The surface this nanobody covers is mostly a stretch of helix, where a glutamate sits beside a run of small side chains and a leucine. It belongs to an antibiotic biosynthesis monooxygenase from Actinomycetota. Every structure and binding outcome here comes from a computational prediction, and none is measured.

Here is the target: MTTADSPLAVALVVRLVAKPDKADEVSNFLTDALRLANQEQGTVVWFALRTDMTTFWIVDAFPSNAERQAHLEGAIASSLLANADLLFDEPLEILQADVVAAKVPR

And here is the starting nanobody: EVQLVESGGRLVRTGGSLRLSCAASGSISSISVMGWFRQAPGKEREVVALINPASGRTWHADFVKGRFTISRDNAKNTVYLQMNSLKPEDTAVYYCAAHDFERGKAYWGQGTQVTVSS

Predicted structure:
């Protein structure tokens, strides 16, 4: 069995709390952001998740700190912050994490 | 608090060039990313180019690659957008932005109008 996947070493966990009247806009924003994520070669795993009406998460993973830093300096993160006052009730919470274990498709 | 002042927007002909400037002042040591956004009439604001002032790493949107270049002068706390091969579709108000990801803050300039005539 052959795998071409790079090891995942580091991650981000981002919590987004939408204003109630902006929750669908946040969902659409994250849906549209997938195209940017797909252009980022170093962003190996990227999930945009909704856990309730107003709470969203981005969970992503990278081979090293360099790819994670490039993602933080990219268009997705900058556009989220640029729109934060319009969309969110709380400041973005960005957690940097080490990947302890991962199972991803081959 | 961070203050951003844009300058350089004007009327130019198709095919022309223009350089925009954005001078930053205030509590700028915490700024993670600076860059340019643009908004054309009736359209949403879109990201054009970004730079990390500390490392110099840049990003450019696909619609401007090969034509626009972001750069910095850290001695002046200034970021530039060199705009070449301008097209009428580049007509917009261009906004400088600065992002502090640790504090979750974005700062904006007042915008500078770029108009590209045929």

Numbering runs sequentially along each chain, without an antibody scheme. Edits are always in the binder, and each mutant is made from, and compared with, the best design so far.

We begin in CDR2 with p.Leu50Ser, which is predicted to weaken binding. The leucine rests against the target's Gly74 and Ser78, and with serine the binder has no reliable placement. Such small target residues probably need a partner that supplies the nonpolar bulk.

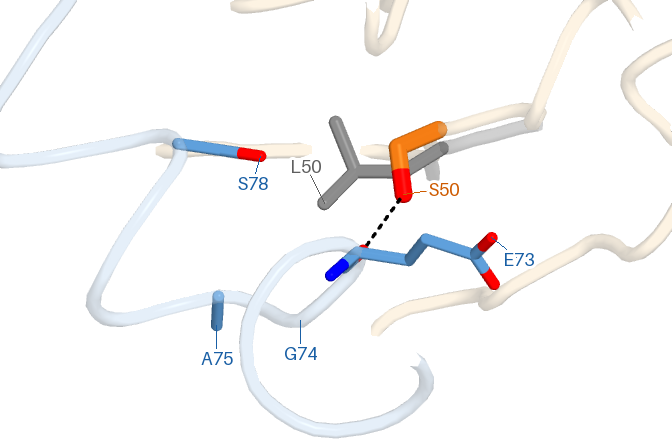
Here is p.Leu50Ser, with the old side chain gray, the new one orange, and target Glu73, Gly74, Ala75 and Ser78 blue. The close-ups each come from a single predicted structure, whose polar contacts are dashed; only those that persist from model to model count as bonds in the text.

In CDR3, p.Ala106Tyr lowers predicted affinity. Alanine lies against the target's Leu81, while the tyrosine mutant finds no convincing fit. A ring may need more room than the helix leaves here.

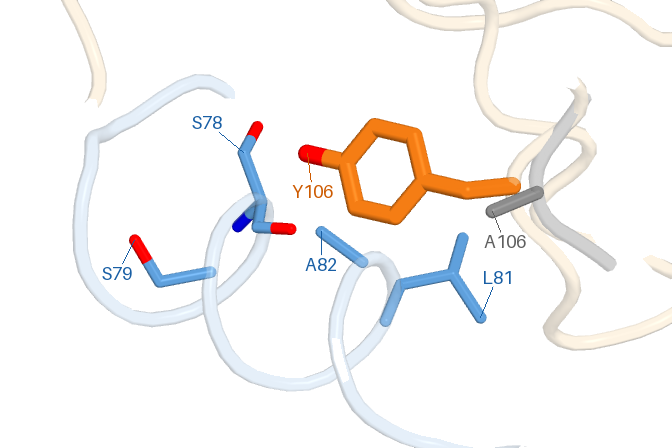
The p.Ala106Tyr edit is overlaid on the earlier pose, beside target Leu81 and Ala82.

Back in CDR2, p.Arg57Tyr is computed to be unfavorable. Arginine forms a salt bridge with the target's Glu73, touches its Ala70 and hydrogen-bonds to that alanine's backbone. Tyrosine leaves the complex uncertain, plausibly because it lacks the charge and flexible reach.

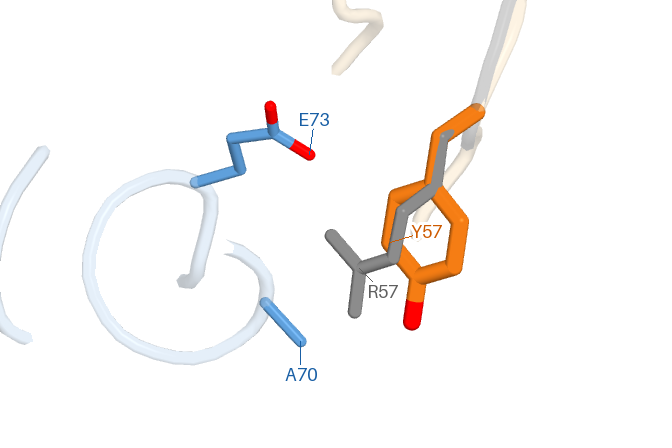
Target Ala70 and Glu73 accompany p.Arg57Tyr, placed on the earlier pose.

With p.Val33Lys, in CDR1, the modelled interaction gets weaker. Valine sits against the target's Glu73. You might expect lysine to pair with that acid, yet no dependable arrangement emerges, so compact shape may matter more here than charge.

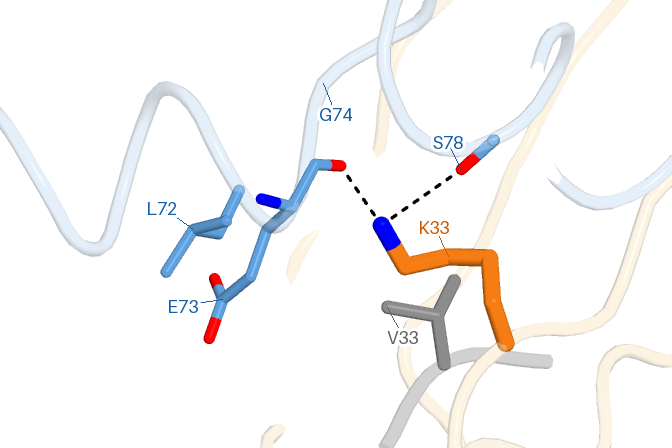
This view shows p.Val33Lys with target Leu72, Glu73, Gly74 and Ser78.

The CDR2 edit p.Asn52Lys is predicted to be damaging. Asparagine touches and hydrogen-bonds to the target's Glu73, whereas the lysine mutant cannot be placed with confidence. Perhaps the longer chain crowds the helix. We still hold the starting design.

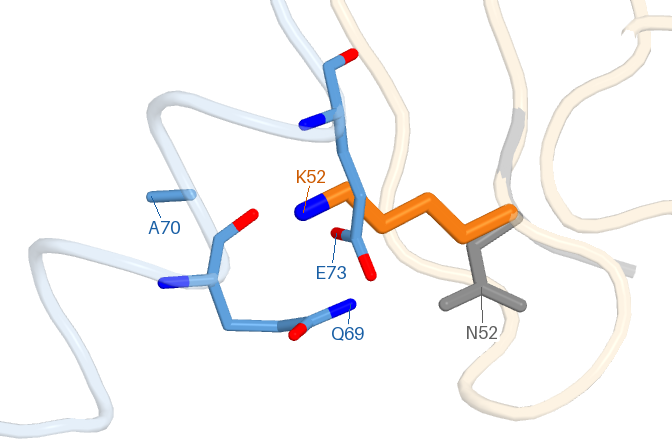
On the earlier pose, p.Asn52Lys appears with target Gln69, Ala70 and Glu73.

Now take p.Gly104Leu in CDR3, which is predicted to strengthen binding. Glycine only grazes the target's Leu81, but leucine reaches Ile94 on a target strand. A nonpolar side chain seems to use surface that glycine leaves uncovered. This edit is carried forward.

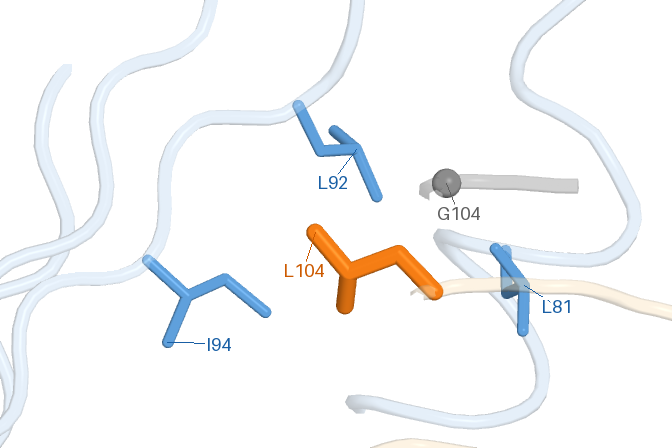
Target Leu81, Leu92 and Ile94 are drawn around p.Gly104Leu.

Next door, p.Lys105Leu leaves predicted affinity about the same. Lysine hardly meets the target's Leu81, and leucine makes no lasting contact, although the binder sits differently. We keep the lysine.

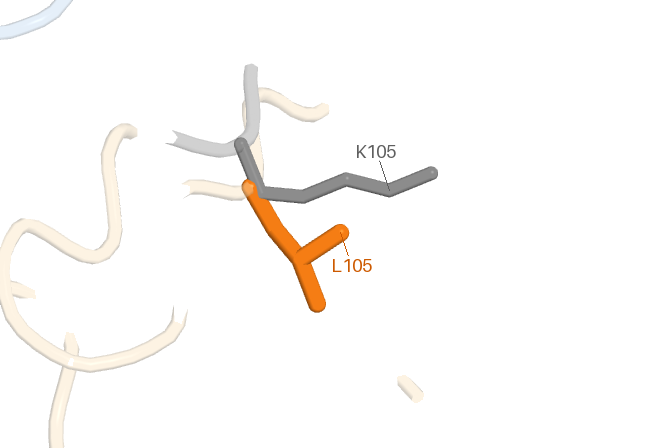
For p.Lys105Leu, the old binder is laid onto the new pose, with no target residue near enough to draw.

At the same position, p.Lys105Phe is predicted to be severely damaging. The binder no longer settles convincingly on the target, and losing lysine's faint contact with target Leu81 does not explain so large an effect.

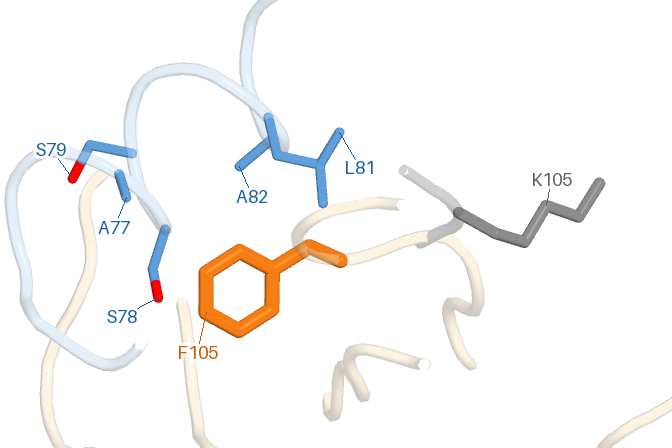
Here p.Lys105Phe is set on the earlier pose, near target Ser78, Leu81 and Ala82.

In CDR2, p.Trp59His is predicted to be tolerated, with essentially no change. Both rings lean on the target's Ala75, which suggests that the smaller one is enough for this contact. Tryptophan stays.

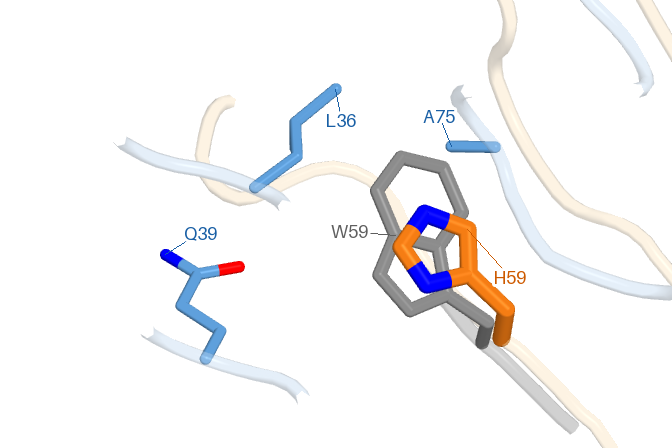
We see p.Trp59His with target Leu36, Gln39 and Ala75.

Combine p.Val33His with p.Asn52Lys, and the modelled interaction gets much weaker. Valine's packing and asparagine's hydrogen bond, both with the target's Glu73, give way to an uncertain complex. The lysine is already unfavorable alone, but we cannot separate the histidine's share.

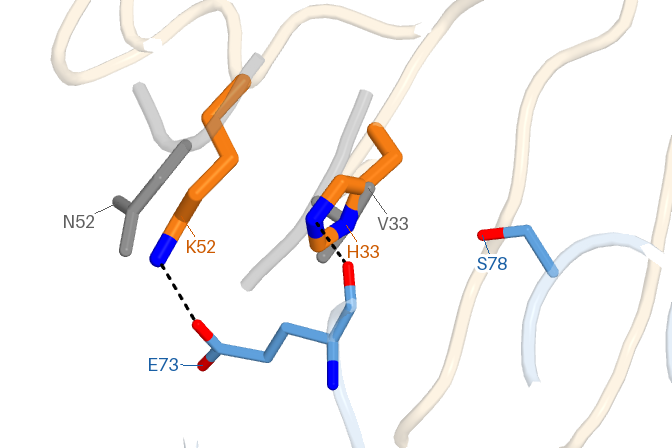
The edits p.Val33His and p.Asn52Lys appear with target Glu73 and Ser78.

With p.Leu50His, predicted affinity is far lower. In the best design so far, this leucine covers the target's Gly74, Ala75 and Ser78. Histidine yields no trustworthy pose, perhaps because a flat, polar ring fits poorly so close to the helix backbone.

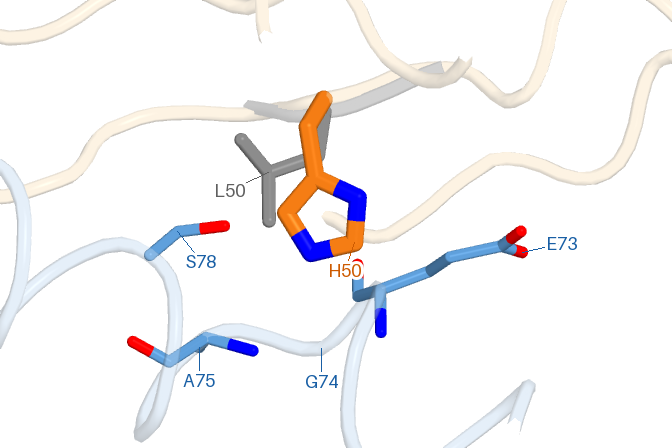
Overlaid on the earlier pose, p.Leu50His is shown with target Gly74, Ala75 and Ser78.

The mutant p.Leu50Tyr is computed to be strongly unfavorable. It gives up the same leucine contacts, with no clear arrangement in their place. Taken with serine and histidine, this suggests a need for a medium-sized aliphatic side chain, and leucine remains.

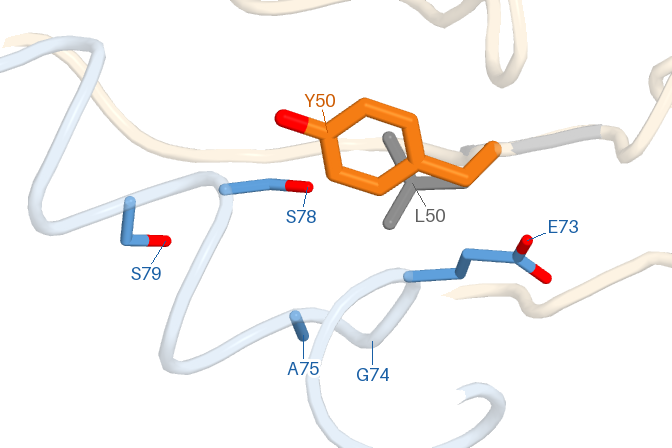
Target Gly74, Ala75, Ser78 and Ser79 frame p.Leu50Tyr on the earlier pose.

Pairing p.Ser32Arg in CDR1 with p.His99Phe in CDR3 is predicted to strengthen binding greatly. Arginine lies against the target's Glu73, which serine only brushes. Phenylalanine keeps histidine's contacts with target Ser78 and Leu81 and adds Ala82. A nonpolar ring plausibly suits that largely hydrophobic patch, though neither edit can take the credit alone. Both go forward.

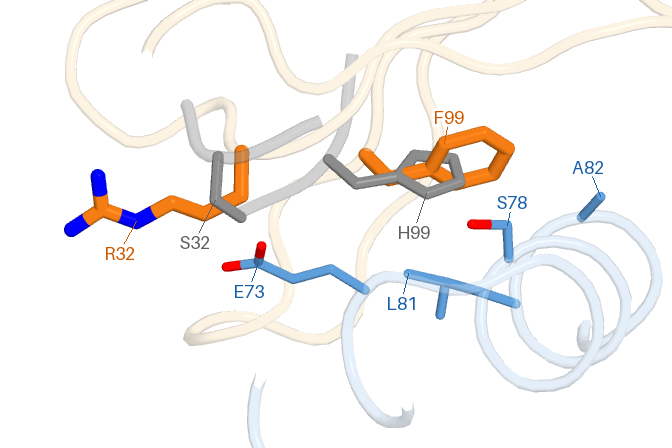
Here are p.His99Phe and p.Ser32Arg with target Glu73, Ser78, Leu81 and Ala82.

From there, p.Phe99Glu makes the modelled interaction far weaker. The ring spanning target Ser78, Leu81 and Ala82 is gone, and the binder's position becomes doubtful. Burying a negative charge against leucine and alanine is probably costly, so phenylalanine stays.

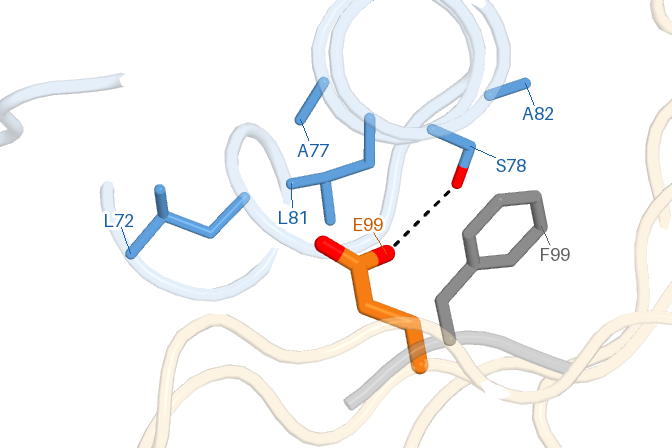
This close-up shows p.Phe99Glu among target Ala77, Ser78, Leu81 and Ala82.

In CDR2, p.Asn52Ala is predicted to be advantageous. A hydrogen bond to the target's Glu73 becomes a simple packing contact. Elsewhere, the binder's framework Arg45 gains a hydrogen bond to the backbone of target Ala82, and binder Arg57 comes against target Ala70. The smaller side chain may let the surfaces settle together, repaying the lost bond. We keep alanine.

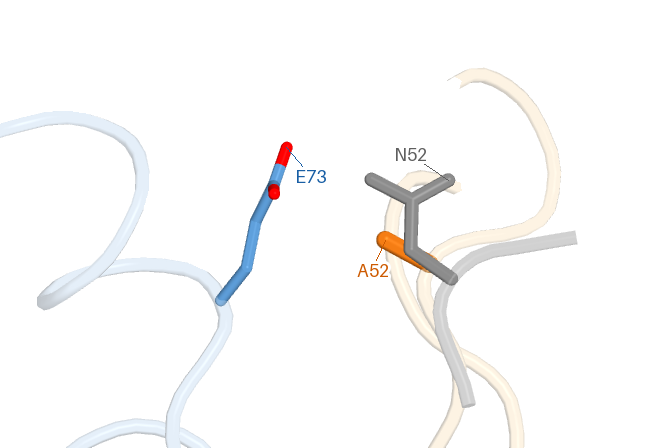
Target Glu73 is drawn beside p.Asn52Ala.

With p.Arg32Asn and p.Leu104Ala together, predicted affinity is higher. By now the arginine has no consistent contact with the target, and asparagine makes none either. At binder position 104, contact moves from target Leu92 and Ile94 to Pro91 in a target loop, while binder Ser55 gains a hydrogen bond to target Glu73. Alanine may offer enough nonpolar contact with an easier fit, but the two edits are not tested separately. Both are retained.

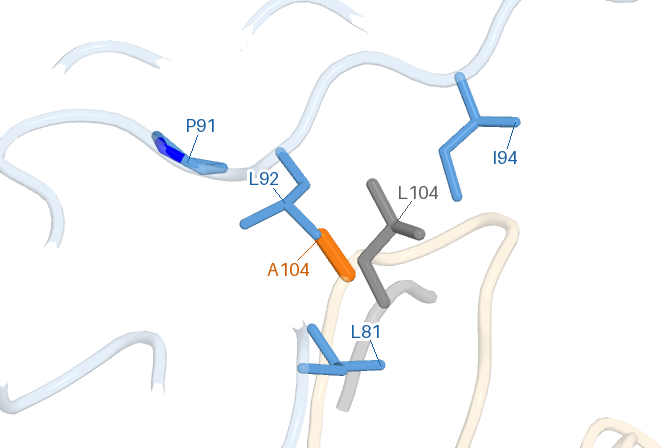
The p.Leu104Ala edit is shown with target Leu81, Pro91, Leu92 and Ile94.

The combination of p.Ala52Tyr and p.Lys105Phe is predicted to weaken binding sharply. Tyrosine still touches the target's Glu73 and adds a hydrogen bond to its Ser78, while binder position 105 trades a glancing contact with target Leu81 for one with Pro91. But the binder shifts. Its Asp62 loses a salt bridge with target Arg35, its Arg57 leaves target Ala70, and its Phe99 leaves target Ala82. Bulk at position 52 may contribute, although Phe105 is already very damaging alone in an earlier design. Neither edit is kept.

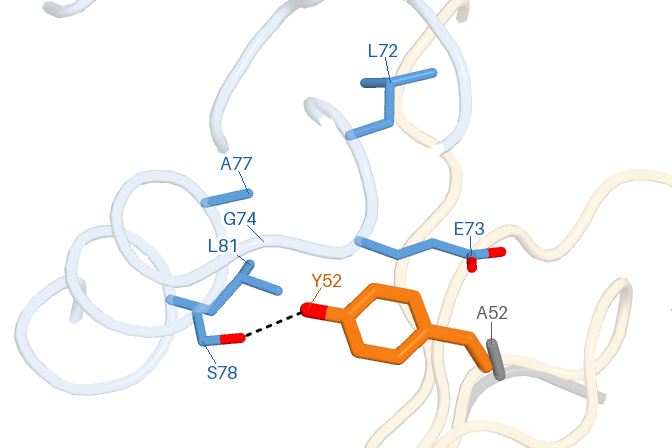
With the old binder laid onto the new pose, p.Ala52Tyr appears near target Glu73, Ala77, Ser78 and Leu81.

The best design overall therefore differs from the start by p.Ser32Asn, p.Asn52Ala, p.His99Phe and p.Gly104Ala. Its predicted affinity is far higher, and its interface is modelled with confidence.

Here is its sequence: EVQLVESGGRLVRTGGSLRLSCAASGSISSINVMGWFRQAPGKEREVVALIAPASGRTWHADFVKGRFTISRDNAKNTVYLQMNSLKPEDTAVYYCAAFDFERAKAYWGQGTQVTVSS

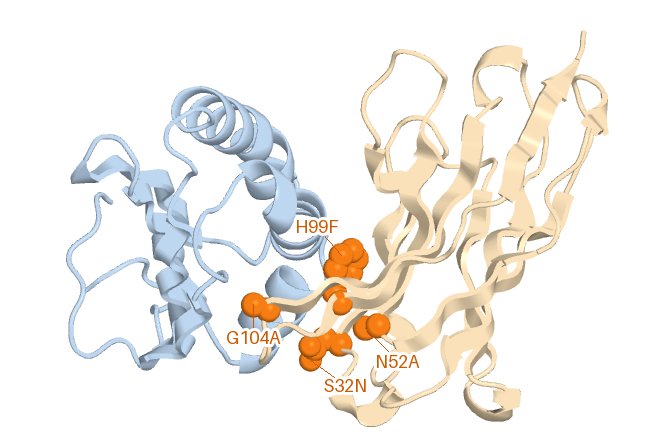
The whole final complex has the target in pale blue and the binder in pale orange, with orange spheres marking side chains that differ from the start.

So what does this target want from a binder? The predictions favor nonpolar cover along its helix. The binder's Phe99, Phe101 and small Ala106 gather around target Leu81, and its framework Phe37 and Trp108 meet target Ala82. Binder Leu50 covers target Ala75 and Ser78, with a ring at position 59, tryptophan or histidine, also on that alanine. At the edge, binder position 104 seems to prefer a nonpolar side chain to glycine, and alanine is enough.

Around the target's Glu73, the favored binder has compact Val33 and Ala52, a hydrogen bond from Ser55 and a salt bridge from Arg57. Its framework adds polar anchors, with Arg45 reaching the backbone of target Ala82 and Asp62 engaging target Arg35 and Gln39.

In the binder, the predictions argue against lysine at 33 or 52, serine or a polar ring at 50, tyrosine at 57 or 106, an acid at 99 and phenylalanine at 105. They favor side chains sized to lie close along the helix, even when that means giving up a hydrogen bond.